# Editing a minibinder against a Leptospira HicB antitoxin

The target was the HicB family antitoxin of a type II toxin-antitoxin system from Leptospira.

Target sequence: MSHSSSIIPIHAKEFFSNNNGKILSLPVLVYRISDDEDHLIYVEVLSYGILGSGRDFQEAVDDLIETLKLYIEKVSSTPKIISVTQSSDVKIEKYKELFFKEKLNASGDNSNSKNIDELKSIDPTKLQIAI

Starting binder sequence: PPLDFDVFTREQQIKLIFLIRQLTHIHYKHGAGSARAVLNRSIADQPDPDLQAKLEAAREQILAYVQREVEELRRQ

Predicted complex (target, then binder):
């Protein structure tokens, strides 16, 4: 109990979804968790709180892509029983610190139906990574 | 003691099921330690204080549920 869990931020990245000319910017935090004995890298899309994990960045990104596919299939088939909410303010603030940008979607009042609609528009196989 | 889904509201149960699937995936692929680490962050970062308190109270029950799910998957 002497140590609490903490986020160890590594990178703030921006992924882009381009599906038939509809471009959606996806803020992505790359981080470790201080009490994670396996020392995994986590890659989280902050708009929806969806994450992938792996022993390195590429493995975590591959896992994120697979996780996104599963979530998009799930929300497409059973939209009323899925909740998709923005990542925590802690993670959003860590992203802003690393990326030096003030603008992210606000926490708290994000709409689940809007998040589901946006998530459905993503093609995980065509994500483009920017810095 | 088994995880009691009835203490969660319907909306919270949906979020819990999502979390359990994430934890099961991580546990199966990497191990129980990483699943615990992710659960600890999920609880700490939960913005809904009612859900946060319920997850905190059920932490060990959630991990035990995930462990049993992983054991079942490995028997296939």
């Amino acid at each position: 109990m002497s140590h609490s869990s903490s986020i160890i931020p590594i990178h703030a990245k921006e992924f882009f979804s381009n599906n038939n000319g509809k471009i959606l910017s996806l803020p992505v935090l790359v981080y470790r968790i201080s009490d994670d004995e396996d020392h995994l890298i986590y890659v989280e899309v902050l708009s929806y709180g969806i994450l992938g994990s792996g022993r390195d960045f590429q493995e975590a990104v591959d896992d994120l892509i697979e996780t996104l596919k599963l979530y998009i299939e799930k929300v497409s088939s059973t939209p009323k029983i899925i909740s998709v909410t923005q990542s925590s303010d802690v993670k959003i603030e860590k992203y802003k610190e690393l990326f030096f940008k003030e603008k992210l979607n606000a926490s708290g009042d994000n709409s689940n139906s809007k998040n589901i609609d946006e998530l459905k528009s993503i093609d995980p196989t065509k994500l483009q990574i920017a810095i | 003691p088994p995880l009691d889904f009835d203490v969660f509201t319907r909306e919270q149960q949906i979020k819990l099921i999502f979390l359990i699937r994430q934890l099961t995936h991580i546990h199966y692929k990497h191990g129980a330690g990483s699943a615990r680490a992710v659960l600890n962050r999920s609880i700490a970062d939960q913005p809904d204080p009612d859900l946060q308190a319920k997850l905190e109270a059920a932490r060990e029950q959630i991990l035990a549920y995930v462990q049993r799910e992983v054991e079942e998957l490995r028997r296939q």

Every structure and every verdict on binding here came from a computed prediction of the interface, and none was measured.

## p.Ser34Thr

With p.Ser34Thr, predicted affinity went down relative to the starting design, which served as the first reference. Ser34, in the binder's second helix, had hydrogen-bonded to target Asp36 and Asp38. Threonine keeps the hydroxyl, so its extra methyl group may have fitted poorly against this acidic loop, but the variant could not be placed on the target reliably enough to tell.

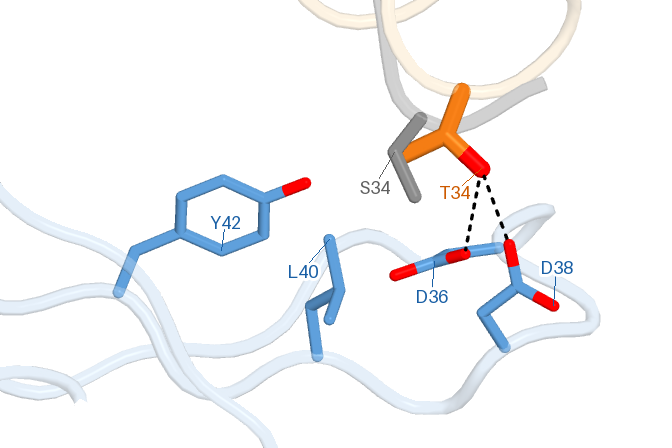
The p.Ser34Thr site, with the old side chain in gray, the new one in orange, and target Asp36, Asp38, Leu40 and Tyr42 in blue. Throughout, dashed lines are the polar contacts of just the one model drawn; the text goes by what most predictions agree on, which may be fewer bonds.

## p.Gln22Tyr and p.Gly33Arg

As far as predicted binding went, p.Gln22Tyr with p.Gly33Arg was detrimental. Gln22, in the binder's first helix, had only grazed target Gly49, Leu51 and Tyr71, while binder Gly33, in the second, had no consistent partner. Both edits added bulk, but with no trustworthy complex to inspect, neither could be singled out.

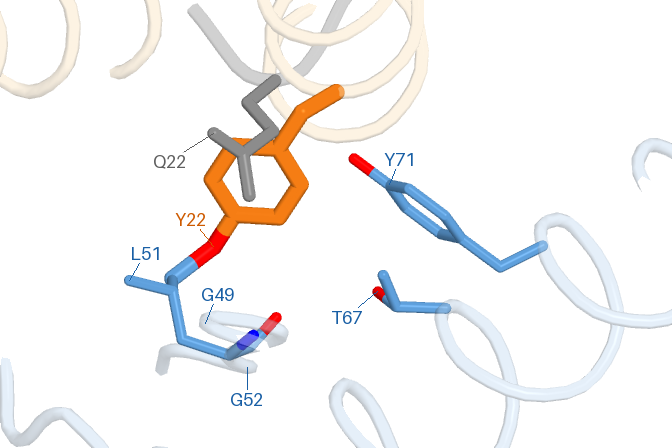
The p.Gln22Tyr edit beside target Gly49, Leu51, Thr67 and Tyr71.

## p.Asp45Gly

In the p.Asp45Gly variant, the modelled association was weaker than in the reference. Asp45, in the binder's second helix, had rested against target Ser88 and formed a salt bridge with target Lys91. Glycine removes the charge and tends to loosen a helix; either could have mattered, and no dependable binding geometry emerged.

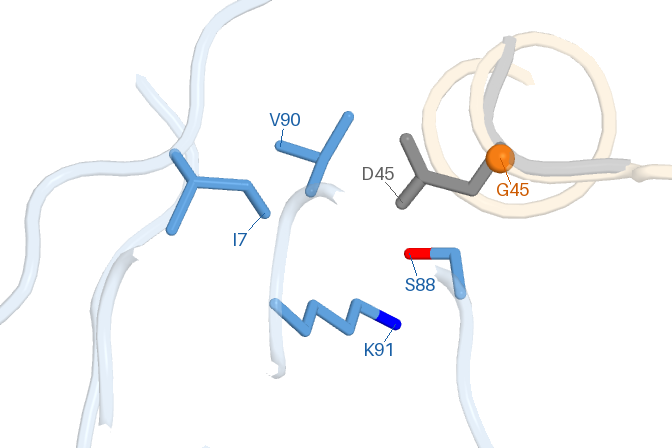
The p.Asp45Gly variant laid onto the reference pose, near target Ser88, Val90 and Lys91.

## p.Phe18Trp

Given p.Phe18Trp, binding was expected to be essentially unaltered. Phe18, in the binder's first helix, had lain against target Tyr71. The larger indole kept that contact and also reached target Lys74 and Ile82, yet the added surface brought no evident advantage, and phenylalanine stayed.

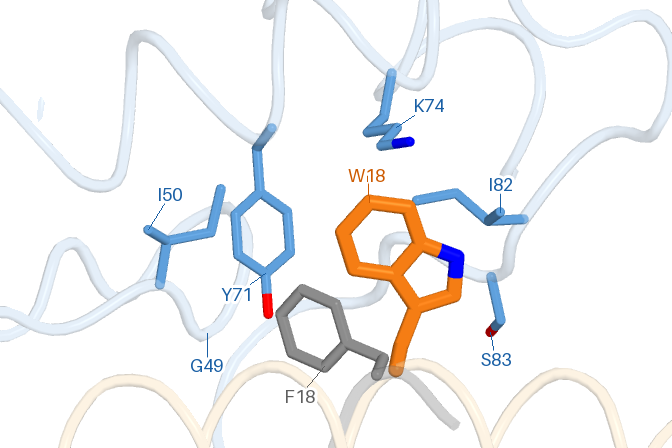
The p.Phe18Trp edit among target Tyr71, Lys74 and Ile82.

## p.Phe18Ala

By the prediction, p.Phe18Ala likely had little effect on binding. Alanine hardly reached target Tyr71, and binder Ile14 lost its packing against target Ile82. Since both enlarging and removing the ring were tolerated, it probably contributed little in this background. The reference did not change.

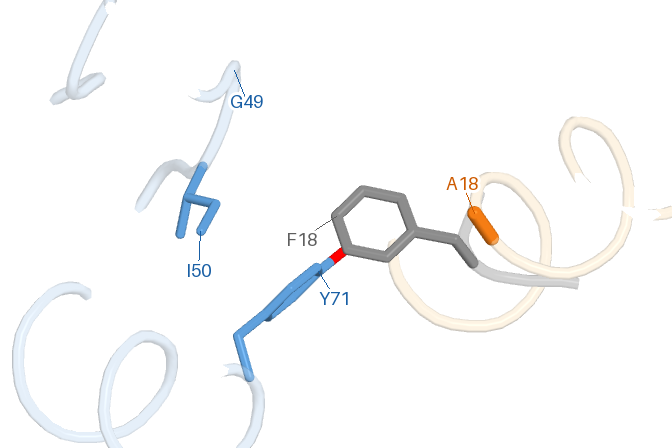
The p.Phe18Ala edit facing target Gly49, Ile50 and Tyr71.

## p.Ser34His

For p.Ser34His, computed binding was lower. There was no convincing placement to show what became of the serine's hydrogen bonds to target Asp36 and Asp38. Taken with the threonine result, this suggested that the site suited a very small hydrogen-bond donor.

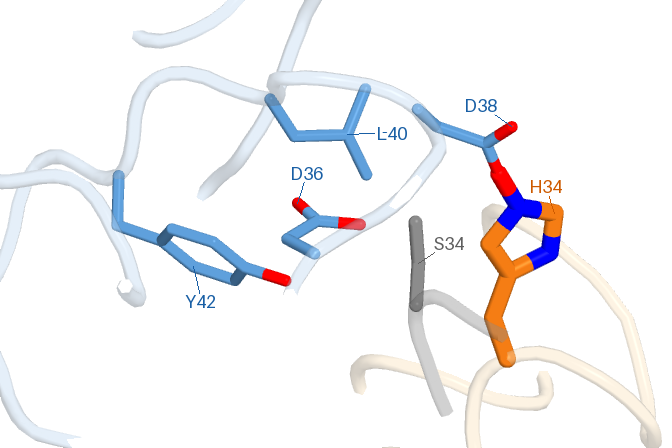
The p.Ser34His edit beside target Asp36, Asp38, Leu40 and Tyr42.

## p.Ile17Asn and p.Arg41Asn

With p.Ile17Asn and p.Arg41Asn together, predicted affinity went up, and this variant became the reference. Position 17, in the binder's first helix, had no persistent target contact before or after. In its second helix, Arg41 had hydrogen-bonded to the backbone of target Ser5 and lain along target Ser5, Ser6, Ile7 and Ile33. The shorter Asn41 kept a backbone hydrogen bond with Ser5 and the packing against Ile33, while binder Arg21 gained contact with target Tyr71. These changes did not clearly explain the gain, and neither edit could claim it alone.

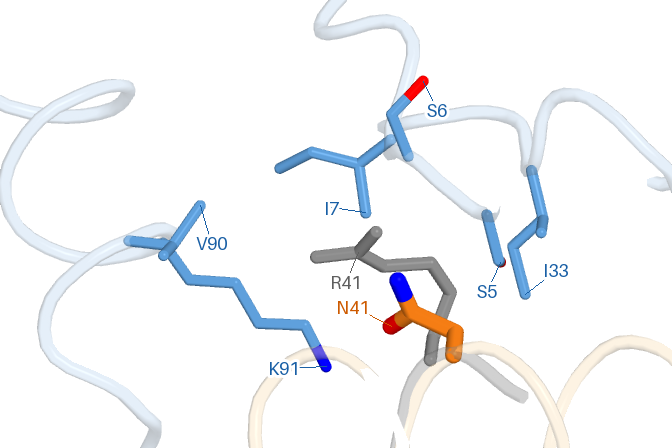
The p.Arg41Asn edit near target Ser5, Ser6, Ile7 and Ile33.

## p.Phe18Val

In terms of modelled binding, p.Phe18Val was detrimental. In the new reference, binder Phe18 both packed against target Tyr71 and made a backbone hydrogen bond with it. Valine kept only the packing, and binder Arg21 lost its contact with the same tyrosine. Size alone was a doubtful explanation, since alanine had been tolerated earlier. The beta-branched valine may have suited the helix poorly, or the ring may have mattered more in this background.

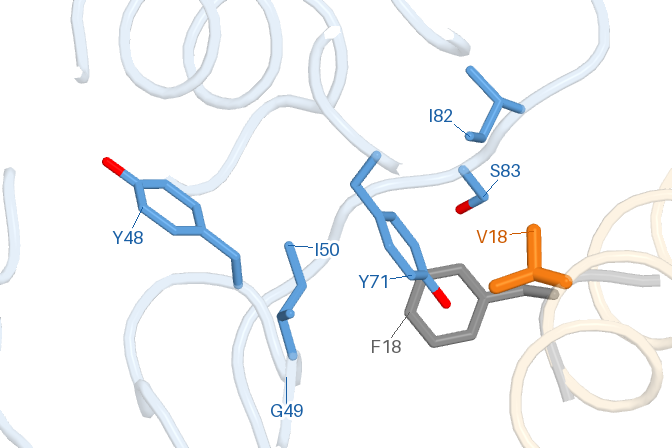
The p.Phe18Val edit among target Ile50, Tyr71 and Ile82.

## p.Ile14Gly

In the p.Ile14Gly variant, the predicted association was far stronger than in the reference, and the edit was carried forward. Ile14, in the binder's first helix, had leaned on target Ile82 and Ser83. Glycine instead made a main-chain to main-chain hydrogen bond with Ser83.

The neighbours gained too. Binder Asn17 now hydrogen-bonded to the backbone of target Ile81, binder Phe18 packed against target Ile82, and binder Gln22 made a backbone hydrogen bond with target Tyr71. The isoleucine had probably acted as a spacer, holding the target loop away from the helix, and the closer fit apparently outweighed glycine's usual cost to helix stability.

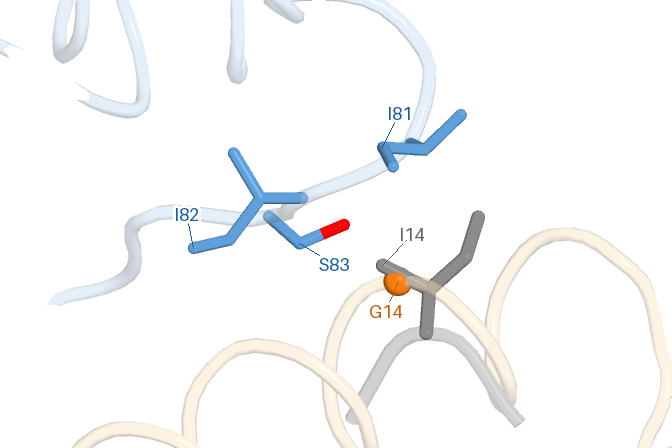
The p.Ile14Gly edit against target Ile81, Ile82 and Ser83.

## p.His25Leu

Given p.His25Leu, expected binding was about the same, so histidine was retained. His25, in the binder's first helix, had hydrogen-bonded to target Asp63 and Thr67 and touched target Glu66. Leucine packed against target Thr67 and Leu70 instead. Binder Lys29 lost its salt bridge to Glu66 but gained packing on Asp63, binder Gln22 bonded to the backbone of target Leu51, and binder Ala44 met target His3. The new contacts seemed roughly to repay the lost polar ones.

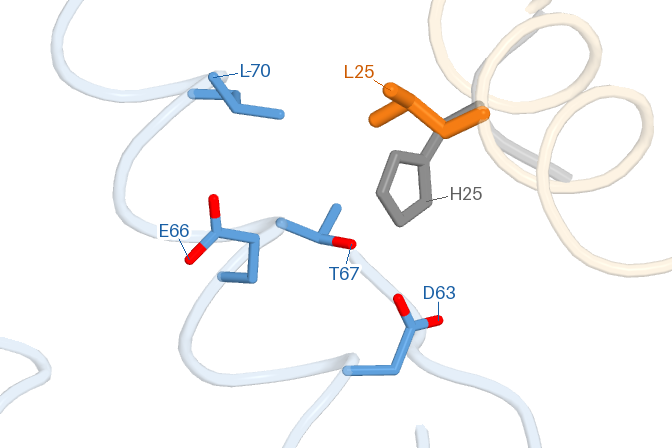
The p.His25Leu edit opposite target Asp63, Glu66, Thr67 and Leu70.

## p.Arg21Phe

According to the prediction, p.Arg21Phe likely enhanced binding, and the variant became the reference. Arg21, in the binder's first helix, had packed against target Tyr71 and Lys74, bringing its positive charge close to the lysine's. Phenylalanine settled against Thr67, Leu70 and Tyr71 of the target helix, plausibly relieving repulsion while covering a largely nonpolar patch.

Nearby, binder Lys15 gained contact with target Thr85, and binder Gln22 exchanged packing on target Leu51 for a hydrogen bond to its backbone. The backbone hydrogen bonds linking binder Phe18 and Gln22 with target Tyr71 disappeared, so these were apparently dispensable.

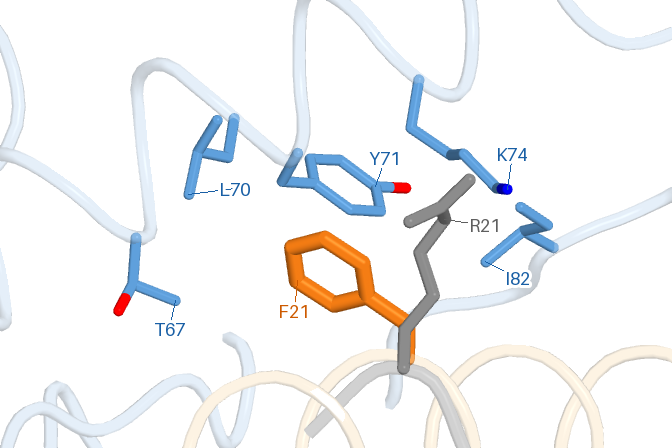
The p.Arg21Phe edit beside target Thr67, Leu70, Tyr71 and Lys74.

## p.Lys15Ala and p.Phe18Tyr

For p.Lys15Ala with p.Phe18Tyr, computed binding was far lower. By now binder Phe18 was surrounded by target Gly49, Ile50, Tyr71, Ile82, Ser83 and Val84. Tyrosine kept most of that packing and added a hydrogen bond to the backbone of target Tyr48. A turn away, binder Ala15 gave up the lysine's contact with target Thr85 and merely brushed Ser83.

Binder Asn17 also came off target Ile82 and binder Asn41 lost its bond to target Lys91, although binder His30 gained one to the backbone of target Ser53. Fitting a hydroxyl into a snug pocket, losing the lysine's reach, or both may have unsettled the target loop.

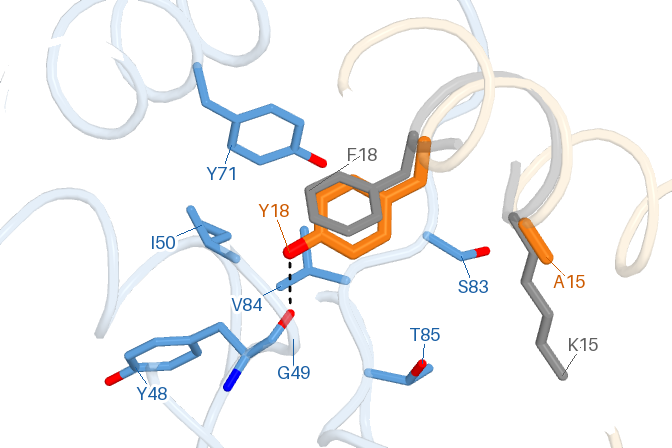
The p.Lys15Ala and p.Phe18Tyr edits with target Tyr48, Tyr71, Ser83 and Thr85.

## p.Gln22Phe

With p.Gln22Phe, predicted affinity went sharply down. Binder Gln22 had hydrogen-bonded to the backbone of Gly49 and Leu51 in a target strand. Phenylalanine packed against target Ile50, Leu51 and Thr67, but a phenyl ring cannot satisfy backbone polar groups as an amide does. Its bulk may also have shifted the interface, since binder Lys15, Asn17 and Asn41 lost their respective contacts with target Thr85, Ile82 and Lys91.

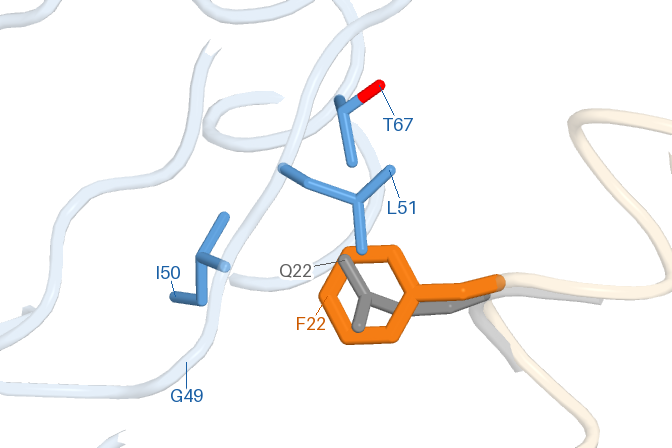
The p.Gln22Phe edit against target Gly49, Ile50, Leu51 and Thr67.

## p.Ala44Gln

As far as predicted binding went, p.Ala44Gln was neutral, and it was not kept. Ala44, in the binder's second helix, had only skimmed target Ser5, whereas glutamine hydrogen-bonded to that residue's backbone and to target Ser6. Binder Val38 gained packing on target Ile33, and binder Asn41 rearranged against Ser5. However, binder Asn40 and Asn41 lost their respective bonds to target Asp35 and Lys91, so gains and losses may have cancelled.

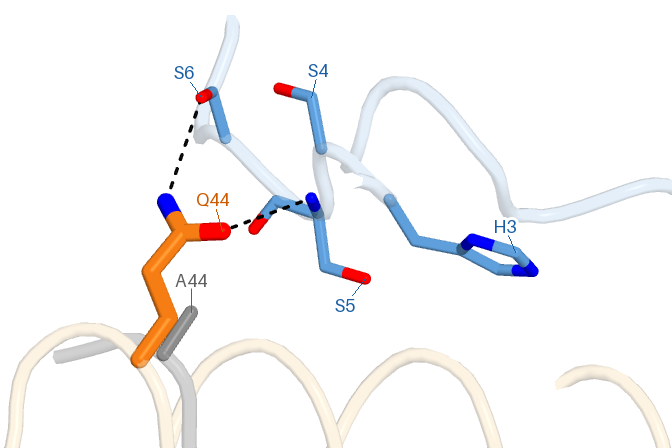
The p.Ala44Gln edit near target His3, Ser4, Ser5 and Ser6.

## p.Phe21Gln and p.Tyr65Ala

In the variant carrying p.Phe21Gln and p.Tyr65Ala, the modelled association was weaker than in the reference. Binder Gln21 left target Thr67 and Leu70 and lay against target Tyr71 and Lys74, much as arginine had. The earlier backbone bonds with Tyr71 returned, while binder Lys15, Asn17 and Phe18 lost packing on target Thr85, Ile82 and Val84, respectively.

Tyr65, in the binder's third helix, had made only glancing contact with target Lys80, and alanine made none that lasted. The contacts were consistent with a role for the ring at binder position 21, but the two edits could not be separated.

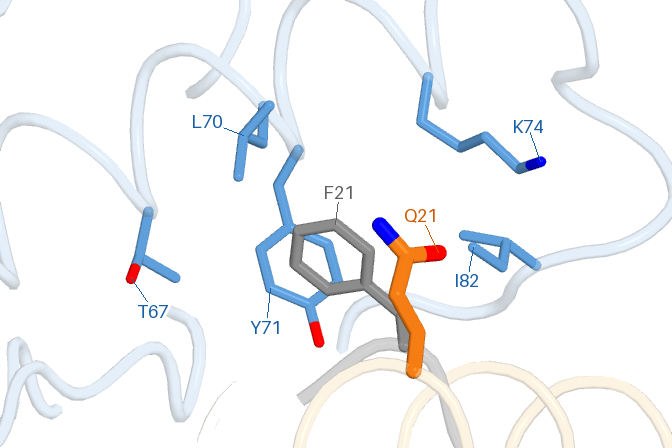
The p.Phe21Gln edit beside target Thr67, Leu70, Tyr71 and Lys74.

## p.Gln52Ser and p.Glu56Pro

Given p.Gln52Ser and p.Glu56Pro, binding was expected to be much the same, and the reference stood. Both positions lay in the binder's third helix, without stable target contacts before or after. Binder Asn41 lost its bond to target Lys91 and binder Asp45 let go of target Ser88, at no apparent cost. Proline often disrupts helices, so this result offered little assurance about the binder's own stability.

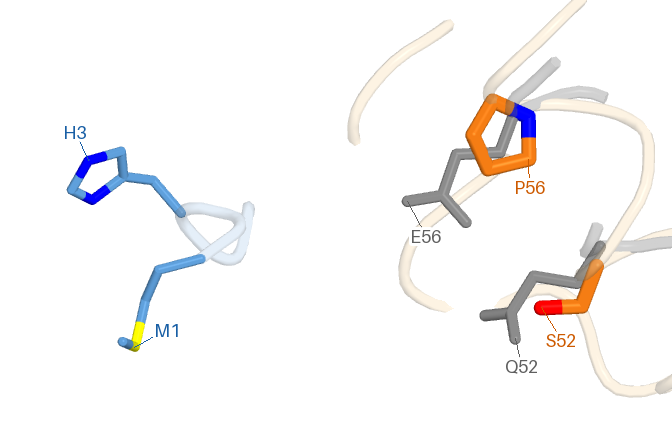
The p.Gln52Ser and p.Glu56Pro edits, with target Met1 and His3.

## p.Asn41Met

By the prediction, p.Asn41Met likely made little difference to binding, and asparagine stayed. Binder Asn41 had hydrogen bonds with target Ser5 and Lys91 and packed against target Ile33. Methionine replaced these with packing against target Ile7, Tyr31, Ile33 and Lys91, while binder Asp45 traded contact with target Val90 for a salt bridge to Lys91. This mixed surface seemed to accept a short amide or a flexible nonpolar chain about equally.

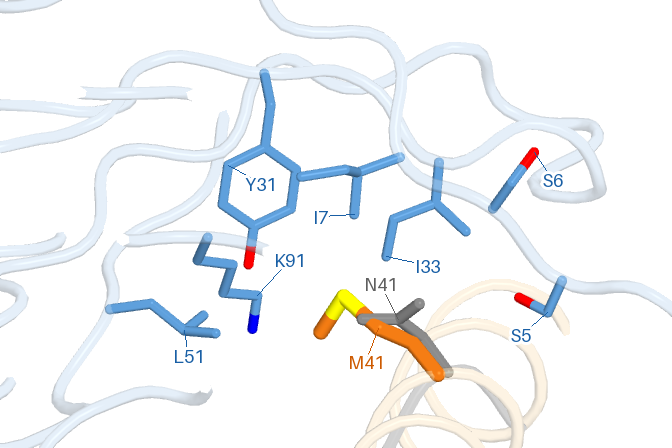
The p.Asn41Met edit among target Ile7, Tyr31, Ile33 and Lys91.

## p.Lys15Asn and p.Asn17Met

For p.Lys15Asn with p.Asn17Met, computed binding was far lower. Binder Asn15 hydrogen-bonded to target Ser83 in place of the lysine's packing on target Thr85. Binder Asn17 had packed against target Lys80 and Ile82 and bonded to the backbone of target Ile81, whereas methionine scarcely reached Ile81 and Ile82. Binder Phe18 also lost target Ser83 and Val84, and binder Phe21 lost target Thr67. The grip on the loop appeared to have loosened broadly, though either edit might have been responsible.

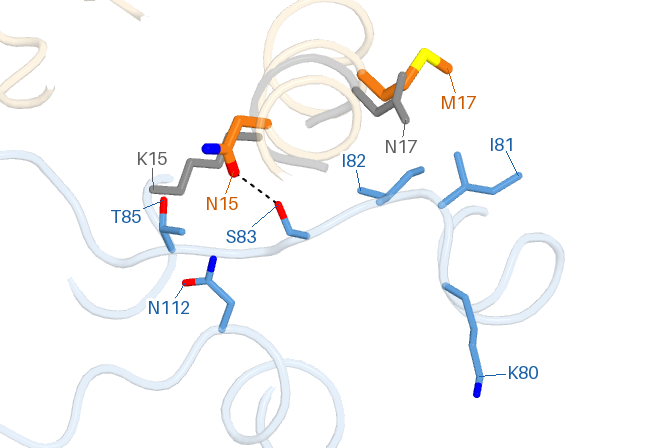
The p.Lys15Asn and p.Asn17Met edits along target Lys80, Ile81, Ile82, Ser83 and Thr85.

## What this target wanted from a binder

The best design overall carried p.Ile14Gly, p.Ile17Asn, p.Arg21Phe and p.Arg41Asn. It was predicted to bind far better than the start, with a confidently modelled interface.

Final binder sequence: PPLDFDVFTREQQGKLNFLIFQLTHIHYKHGAGSARAVLNNSIADQPDPDLQAKLEAAREQILAYVQREVEELRRQ

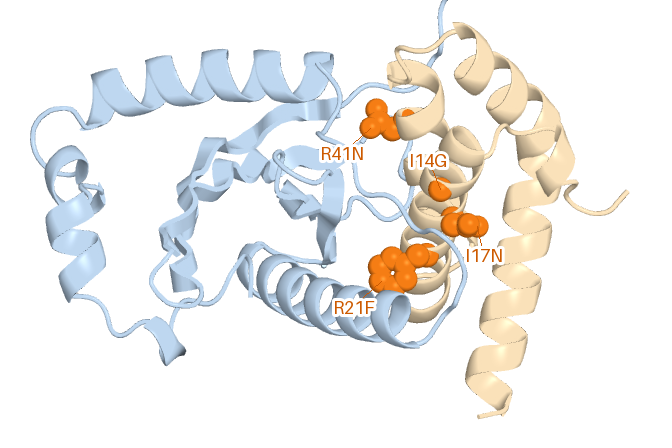
The whole final complex, with the target in pale blue, the binder in pale orange and the side chains that differ from the start as orange spheres.

The predictions favored a binder whose first helix lay close against the target loop from Lys80 to Thr85. In the binder, that meant glycine at 14 to let the backbones meet, asparagine at 17 to bond to the loop's main chain, and lysine at 15 to reach its far end, although the last two were only ever edited in pairs. Binder Phe18 filled the space between that loop and target Ile50 and Tyr71, and binder Phe21 covered target Thr67, Leu70 and Tyr71.

Further along, the favored contacts were largely polar. Binder Gln22 offered an amide to the target strand, and binder His25 and Lys29 faced target Asp63 and Glu66. In the binder's second helix, a small serine at 34 suited the acidic loop around target Asp38, and aspartate was preferred to glycine at 45. Binder positions 25, 41, 44, 52 and 56 tolerated the alternatives tried.

The predictions argued against larger residues at binder position 34, isoleucine at 14, valine at 18, an aromatic ring at 22, and arginine at 21 beside target Lys74. They also strongly disfavored the paired edits that replaced binder Lys15 along with Asn17 or Phe18. Extra contacts did not reliably help, and the largest predicted gain came from removing a side chain where the two backbones could then meet.